Side-chain variation in a nanobody against an Immunity protein 63 domain-containing protein

The target, an Immunity protein 63 domain-containing protein from Enterobacterales (possibly one domain of it), had the sequence: MLLNIEEIQKKIDELTLQAGLPRHSVNLCTSPIGDGTPYITFENDVYNFIHSERGYEFSRKVTGSLDELLYWIMSELAYKTAFQYELEHRVKGRDGRRIAFQKFIELMANMNLSWEPKAQHEIQKILAEAPYDDSLYI

The starting nanobody had the sequence: EVQLVESGGGLVQPGRSLTLSCAASGFKVSNFVMGWYRQAPGKQRELVAAIYKERTYYADSVKGRFTISRDNAKNSIYLQMNSLRPEDTALYYCAARLEDMNFWAYWGQGTQVTVSS

The predicted pose of the binder on its target:
């Protein structure tokens, strides 16, 4: 089945630029590289977003929505960018996730405003299980 | 400053055991999925074991021989490696990621394990 990789990659590049990030920050893969880099397949009218390493598949997310697929792809870039940003702007004595999560939400909203509530919800779920904790950050 | 500092590597004979340690600073290990990767010369890195809360993961090649553990008070993780084989020879890295993400935000420099007679 035709996956139309070129069109998806064009959307990725557009979103990357909307976030203020370098072109080619994400290069879409359609087969496993073997190092945990995610790849996509399109089968039976659904997208599969797959993480695998040396032939072992440790994550698979499935959706019929291109928007949701793009969210997953771009959120990995945004998280990576946000944690790098935190390292460069670290505040002593504070849980670094405070800066990283704020930056993540900002990046996702810049790419697509409708993604902001999703991003906020994901962060709140993480914090519900692992609240901010400044006690070991000095 | 974030640091992951691995230790405990060395030269050992086949069939013997080693314990690797990874001490973290600049973040709490309890807030992250913590993992051990290894990379043999000329090969890609592979995830060997990971831990988050009460859940663990092991690669098939090490299942039953290796055990990952976490000590939140020492902000450290460990890899107990039993029944070592020559194919376990590699540079072993400690890494950290958020549960909902499949990218590793922080990496250590690695500790060498060499299994040879």
């Amino acid at each position: 089945m035709l996956l139309n990789i070129e069109e998806i990659q064009k959307k990725i590049d557009e979103l990357t630029l909307q976030a203020g990030l370098p072109r080619h920050s994400v290069n879409l893969c359609t087969s496993p590289i073997g190092d945990g880099t995610p790849y996509i397949t399109f089968e039976n009218d659904v997208y599969n977003f797959i993480h695998s390493e040396r032939g072992y598949e440790f994550s698979r997310k499935v959706t019929g929505s291109l928007d949701e697929l793009l969210y997953w792809i771009m959120s990995e870039l945004a998280y990576k960018t946000a944690f790098q940003y935190e390292l460069e702007h670290r505040v002593k004595g504070r849980d670094g996730r405070r800066i990283a999560f704020q930056k993540f939400i900002e990046l996702m909203a810049n790419m697509n405003l409708s993604w902001e509530p999703k991003a906020q919800h994901e962060i709140q779920k993480i914090l519900a299980e692992a609240p901010y904790d400044d006690s070991l950050y000095i | 400053e974030v640091q992951l500092v691995e230790s405990g590597g060395g030269l050992v004979q086949p069939g013997r055991s080693l314990t690797l340690s990874c001490a973290a600073s600049g973040f709490k290990v309890s807030n992250f999925v913590m993992g051990w990767y290894r990379q043999a010369p000329g090969k890609q890195r592979e995830l060997v074991a990971a831990i988050y809360k009460e859940r663990t993961y092991y690669a098939d090649s090490v299942k039953g021989r290796f055990t990952i553990s976490r000590d939140n008070a020492k902000n450290s993780i460990y890899l107990q490696m039993n029944s070592l084989r020559p194919e376990d020879t590699a540079l072993y890295y400690c890494a950290a990621r958020l549960e909902d993400m499949n990218f590793w935000a922080y990496w250590g420099q690695g500790t060498q394990v060499t299994v040879s007679s």

The site centred on a helical surface bearing target Y79, K80, F83 and L87. Beside it lay strands carrying H51, E53 and F58, and loops carrying R90, R97 and D133. Nanobody CDR3 spanned the helix and strands, CDR1 reached the loops and F83, and the framework also touched the target. Numbering runs sequentially along each chain and follows no antibody scheme.

All structures and outcomes were predicted by computation, and none was measured. Each trial was compared with the baseline, the best design up to that point.

Trial 1 combined K28→T/N102→R, in CDR1 and CDR3, and ranked far lower. Binder K28 had formed a salt bridge to target D133 and a hydrogen bond to S135, while binder N102 had hydrogen-bonded to target H51 and rested against F58. The variant could not be placed reliably. The lost charge pair or the long arginine may have been responsible.

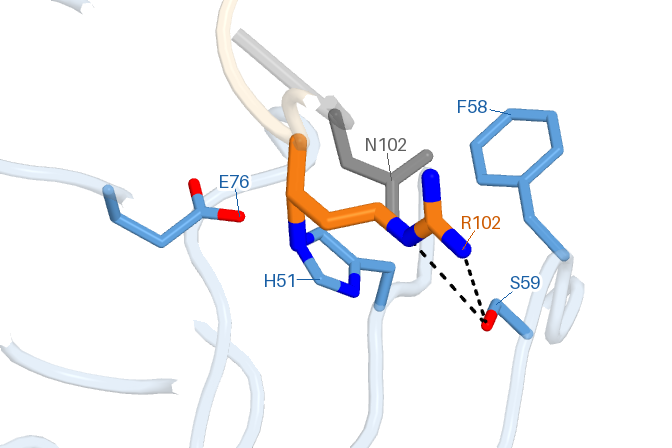
N102→R near target H51, F58, S59 and E76, with the old side chain gray, the new one orange and target residues blue. Throughout, dashed lines are the polar contacts of just the one model drawn; the text goes by what most predictions agree on, which may be fewer bonds.

Trial 2, F27→W in CDR1, ranked higher and became the baseline. The phenylalanine had leaned on target Y137, whereas the tryptophan engaged it through a backbone hydrogen bond. Nearby, binder Q3 gained target E86 and replaced binder V2 against L87, binder G26 moved its backbone bond from target R90 to G96, and binder K28 lost its bond to target S135. The benefit may have come from this local rearrangement.

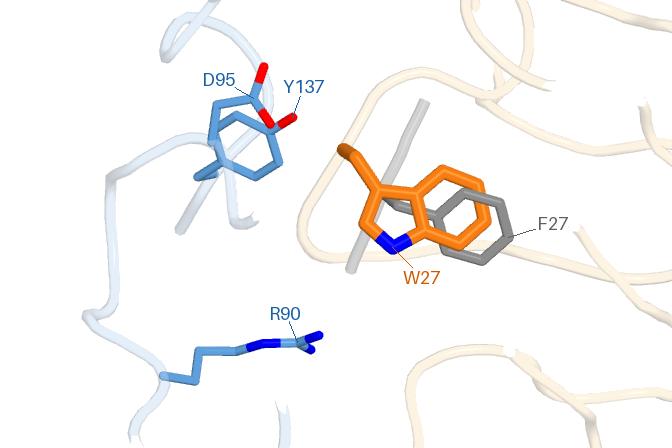
F27→W with target R90, D95 and Y137.

In trial 3, the CDR3 swap A105→I ranked higher and was carried forward. Both residues touched target F83, but the branched isoleucine probably covered the ring more fully. New hydrogen bonds also joined binder S25 to target R90 and binder Y106 to the backbone of target F83.

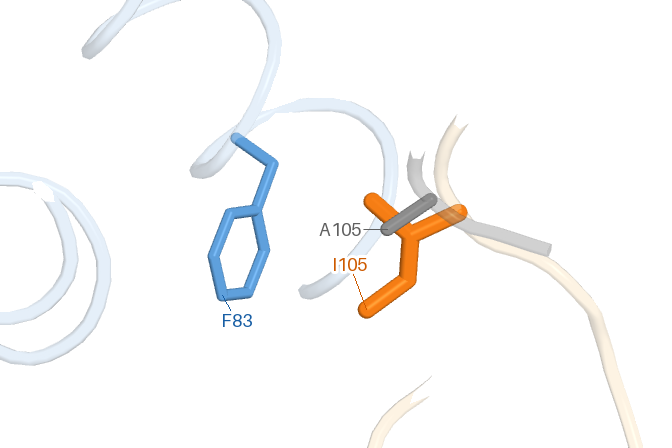
A105→I beside target F83.

Trial 4 introduced N102→S, which ranked far lower. In this baseline the asparagine lay against target H51, F58 and S59 and hydrogen-bonded to S59. Serine kept H51 but bonded to the helical residue E76, which was apparently a poor substitute for the wider hold on the strands.

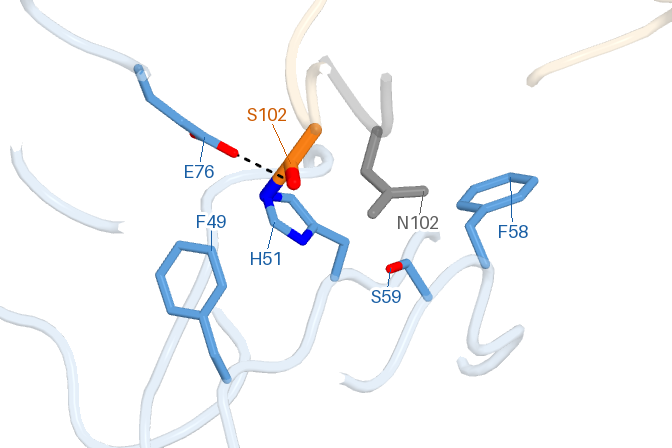
N102→S among target H51, F58, S59 and E76.

With L98→Y/M101→L in CDR3, trial 5 ranked far below the baseline. Binder L98 had nestled among target Y79, F83 and F101, and binder M101 had also touched Y79. No dependable complex emerged. A rigid, hydroxyl-bearing ring may have fitted this aromatic cluster poorly, although the trial could not separate the swaps.

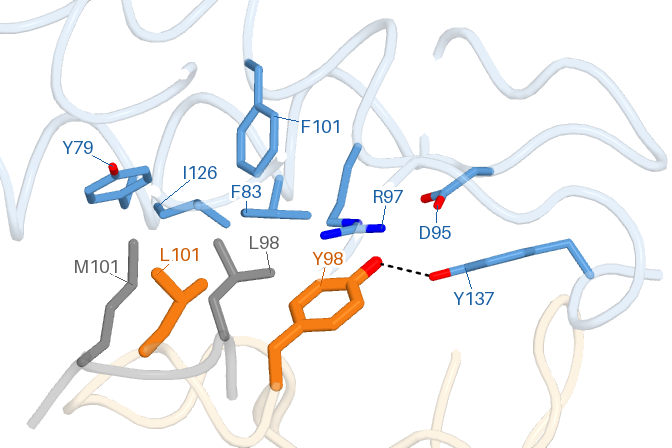
L98→Y/M101→L with target Y79, F83, R97 and F101.

Trial 6 paired M101→E/Y106→F, both in CDR3, and ranked far lower, leaving the binding geometry uncertain. Glutamate put a charge where methionine had met the ring of target Y79, and phenylalanine lacked the hydroxyl that had bonded to the backbone of target F83. Either change could have been costly.

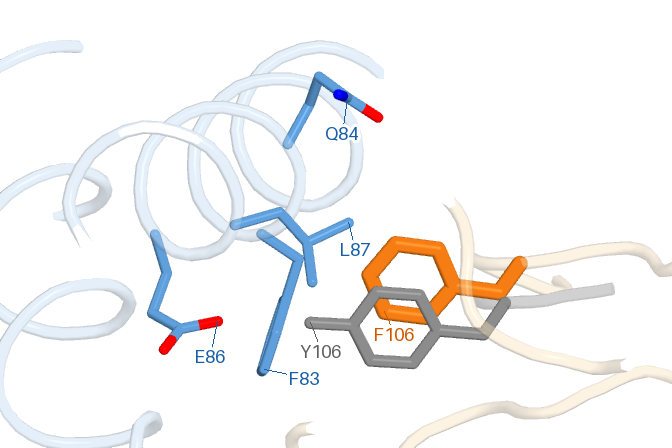
Y106→F with target F83, Q84, E86 and L87.

The CDR3 swap F103→W, in trial 7, ranked far lower. Phenylalanine had sat against target E76, Y79 and K80 on the helix. Tryptophan kept E76 and K80 but exchanged Y79 for H51, and binder N75 lost contact with target L136. The larger ring seemed unable to occupy the same seat.

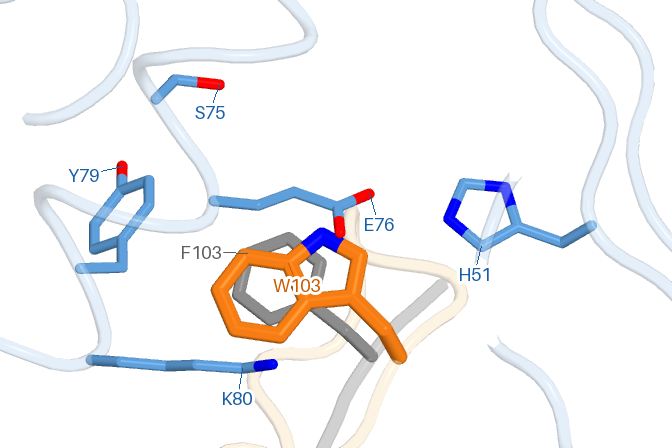
F103→W among target H51, E76, Y79 and K80.

Trial 8, G26→V in CDR1, ranked lower. Glycine had made a backbone-to-backbone hydrogen bond with target G96, whereas valine rested against R90. Binder S25 lost its bonds to R90 and binder R45 its bond to target D35, though binder Y106 gained target L87. Glycine's small size and flexibility probably allowed the close approach of the two backbones.

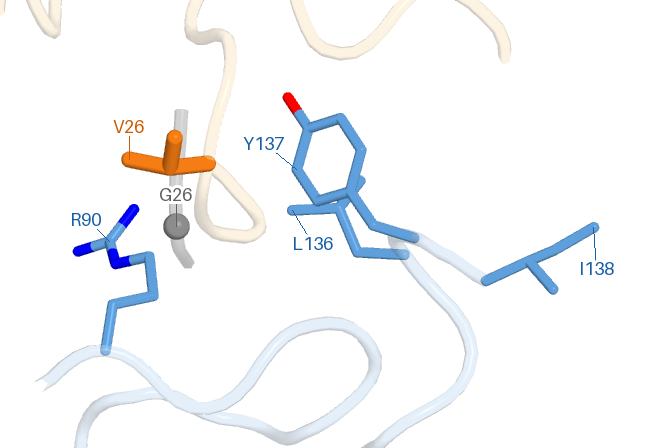
G26→V near target R90, L136, Y137 and I138.

In trial 9, L98→W/Y106→W ranked far lower. Both original residues had touched target F83, and the variant yielded no trustworthy placement. Two bulky indoles may have crowded that surface. At position 98, this would agree with the result for the earlier tyrosine variant.

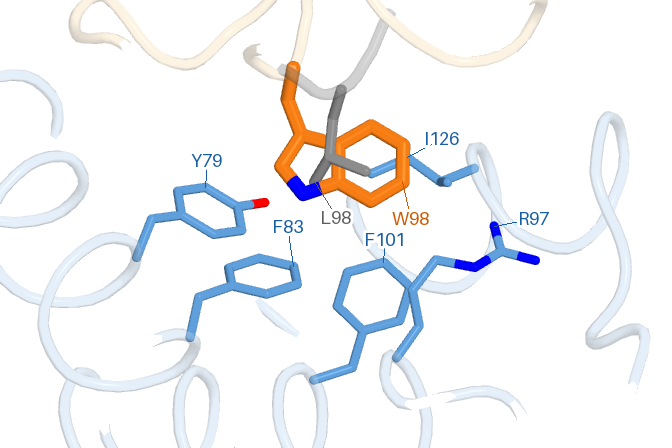
L98→W with target Y79, F83, R97 and F101.

Trial 10 combined M101→L/N102→D and ranked higher, so both swaps entered the baseline. Leucine preserved the contact with target Y79. Aspartate kept target H51 and the hydrogen bond to S59, while giving up F58. These contacts did not explain the gain, and neither swap could be credited alone. Nearby target K61 might favor a negative charge, but no salt bridge was seen. The tolerance of leucine here pointed to L98→Y as the likelier problem in trial 5.

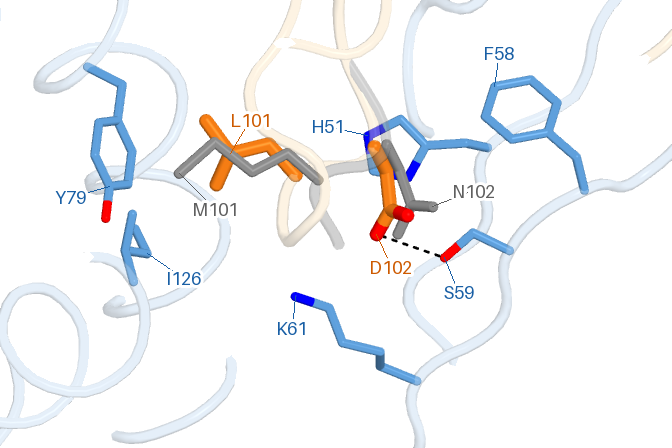
M101→L/N102→D with target H51, F58, S59, K61 and Y79.

For trial 11, the CDR1 swap F32→L produced a design that ranked far lower. The phenylalanine had touched both target F83 and R97, whereas leucine held no lasting contact. A flat ring suits both an aromatic neighbor and arginine's guanidinium group, and leucine presumably lacked the necessary shape and reach.

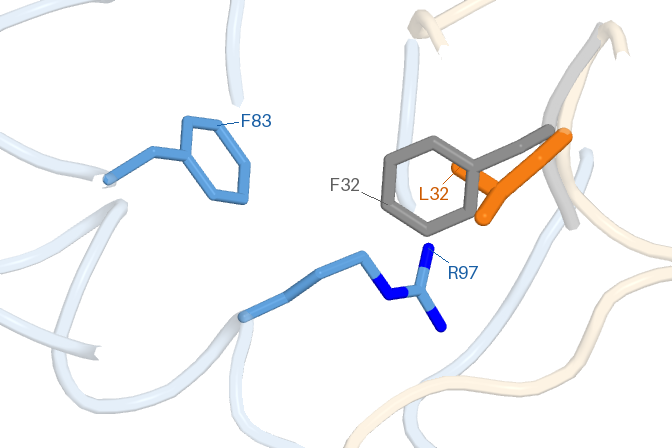
F32→L beside target F83 and R97.

Trial 12, Y106→D, ranked about level with the baseline and was not retained. Tyrosine had lain against target F83 and hydrogen-bonded to its backbone and to E86, but aspartate made no persistent contact. Binder Q3 and W27 gained target F83 and binder L98 regained target Y79, while binder F103 lost target K80. The new contacts may have compensated. Since the tyrosine was replaceable here, suspicion in trials 6 and 9 fell more on M101→E and L98→W, though neither was tested alone.

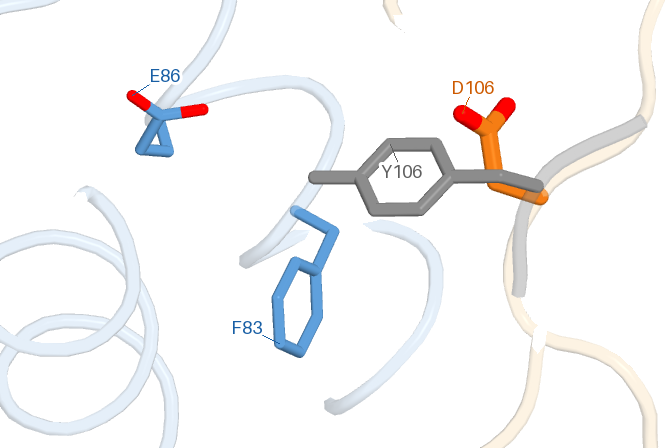
Y106→D beside target F83 and E86.

In trial 13, F103→N ranked far lower, and the nanobody had no reliable position on the target. A small polar amide probably could not replace the ring's broad contact with target Y79 and the aliphatic portions of E76 and K80.

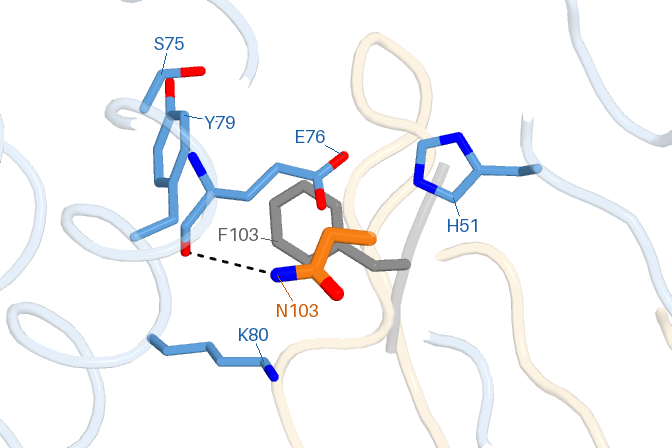
F103→N with target H51, E76, Y79 and K80.

Trial 14 joined N31→K/D102→R and ranked far below the baseline. Binder N31, in CDR1, had touched target R97 and A130, and binder D102 had engaged target H51 and S59. The new complex was too uncertain to interpret. Lysine may have been repelled by target R97, and arginine may have been too long for the strand site. Both variants with arginine at 102 fared badly, but each carried another swap.

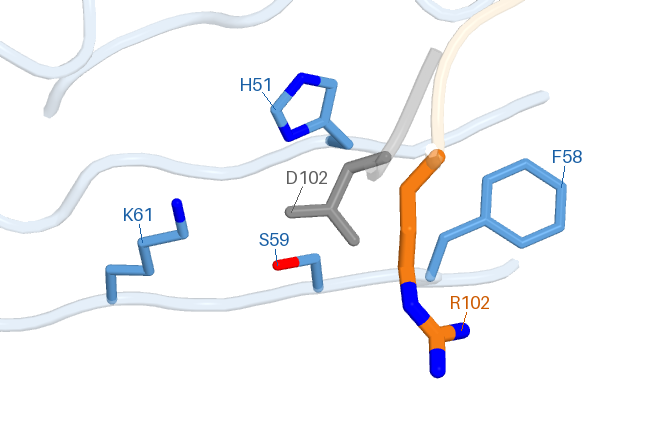
D102→R near target H51, F58, S59 and K61.

Trial 15, F103→L, ranked far lower. Leucine retained target E76 and K80 but missed Y79, although binder L98 regained that residue. Hydrophobicity alone thus seemed insufficient. Together with the tryptophan and asparagine results, this suggested a site suited to the size and shape of a phenyl ring.

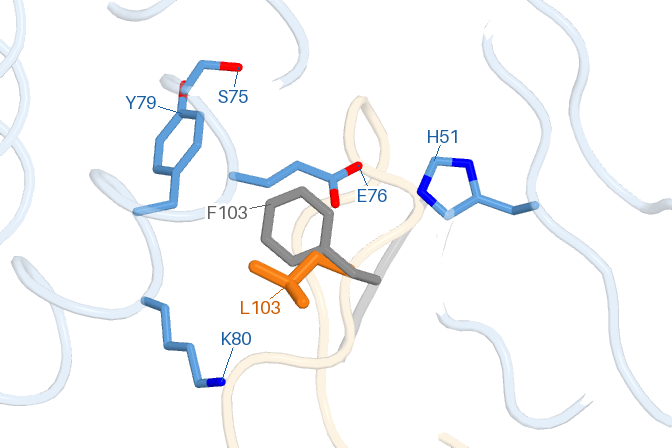
F103→L among target H51, E76, Y79 and K80.

The best design overall came from trial 10, carried F27→W/M101→L/N102→D/A105→I, and ranked far higher than the start, with a confidently predicted interface. Its sequence was: EVQLVESGGGLVQPGRSLTLSCAASGWKVSNFVMGWYRQAPGKQRELVAAIYKERTYYADSVKGRFTISRDNAKNSIYLQMNSLRPEDTALYYCAARLEDLDFWIYWGQGTQVTVSS

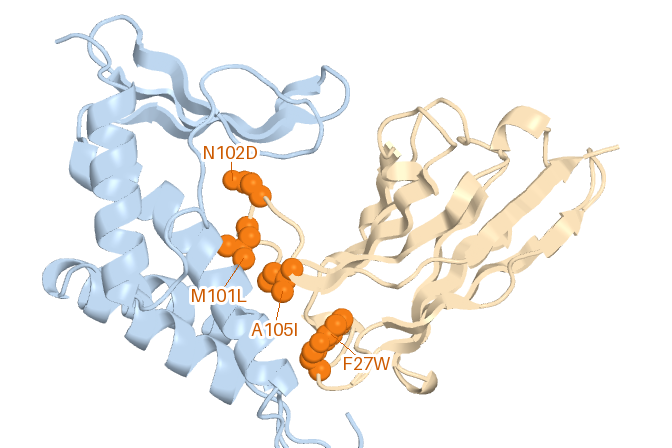
The whole final complex, with the target pale blue, the binder pale orange and side chains that differ from the start as orange spheres.

Taken together, the predictions favored closely fitted nonpolar side chains around target Y79 and F83. The clearest preferences were for phenylalanine at binder positions 32 and 103 and isoleucine over alanine at 105, while support for leucine at 98 and 101 came only from paired swaps. Against the strands, the favored residue at binder 102 was aspartate or asparagine, able to reach target H51 and S59. In CDR1, the predictions favored glycine at 26 and tryptophan at 27, with K28 and N31 retained but never varied alone. Binder 106 could give up its contacts at little predicted cost. The changes to avoid were valine at 26, leucine at 32, serine at 102 and larger, polar or aliphatic replacements at 103, and, less certainly, aromatic bulk at 98, a negative charge at 101 and arginine at 102.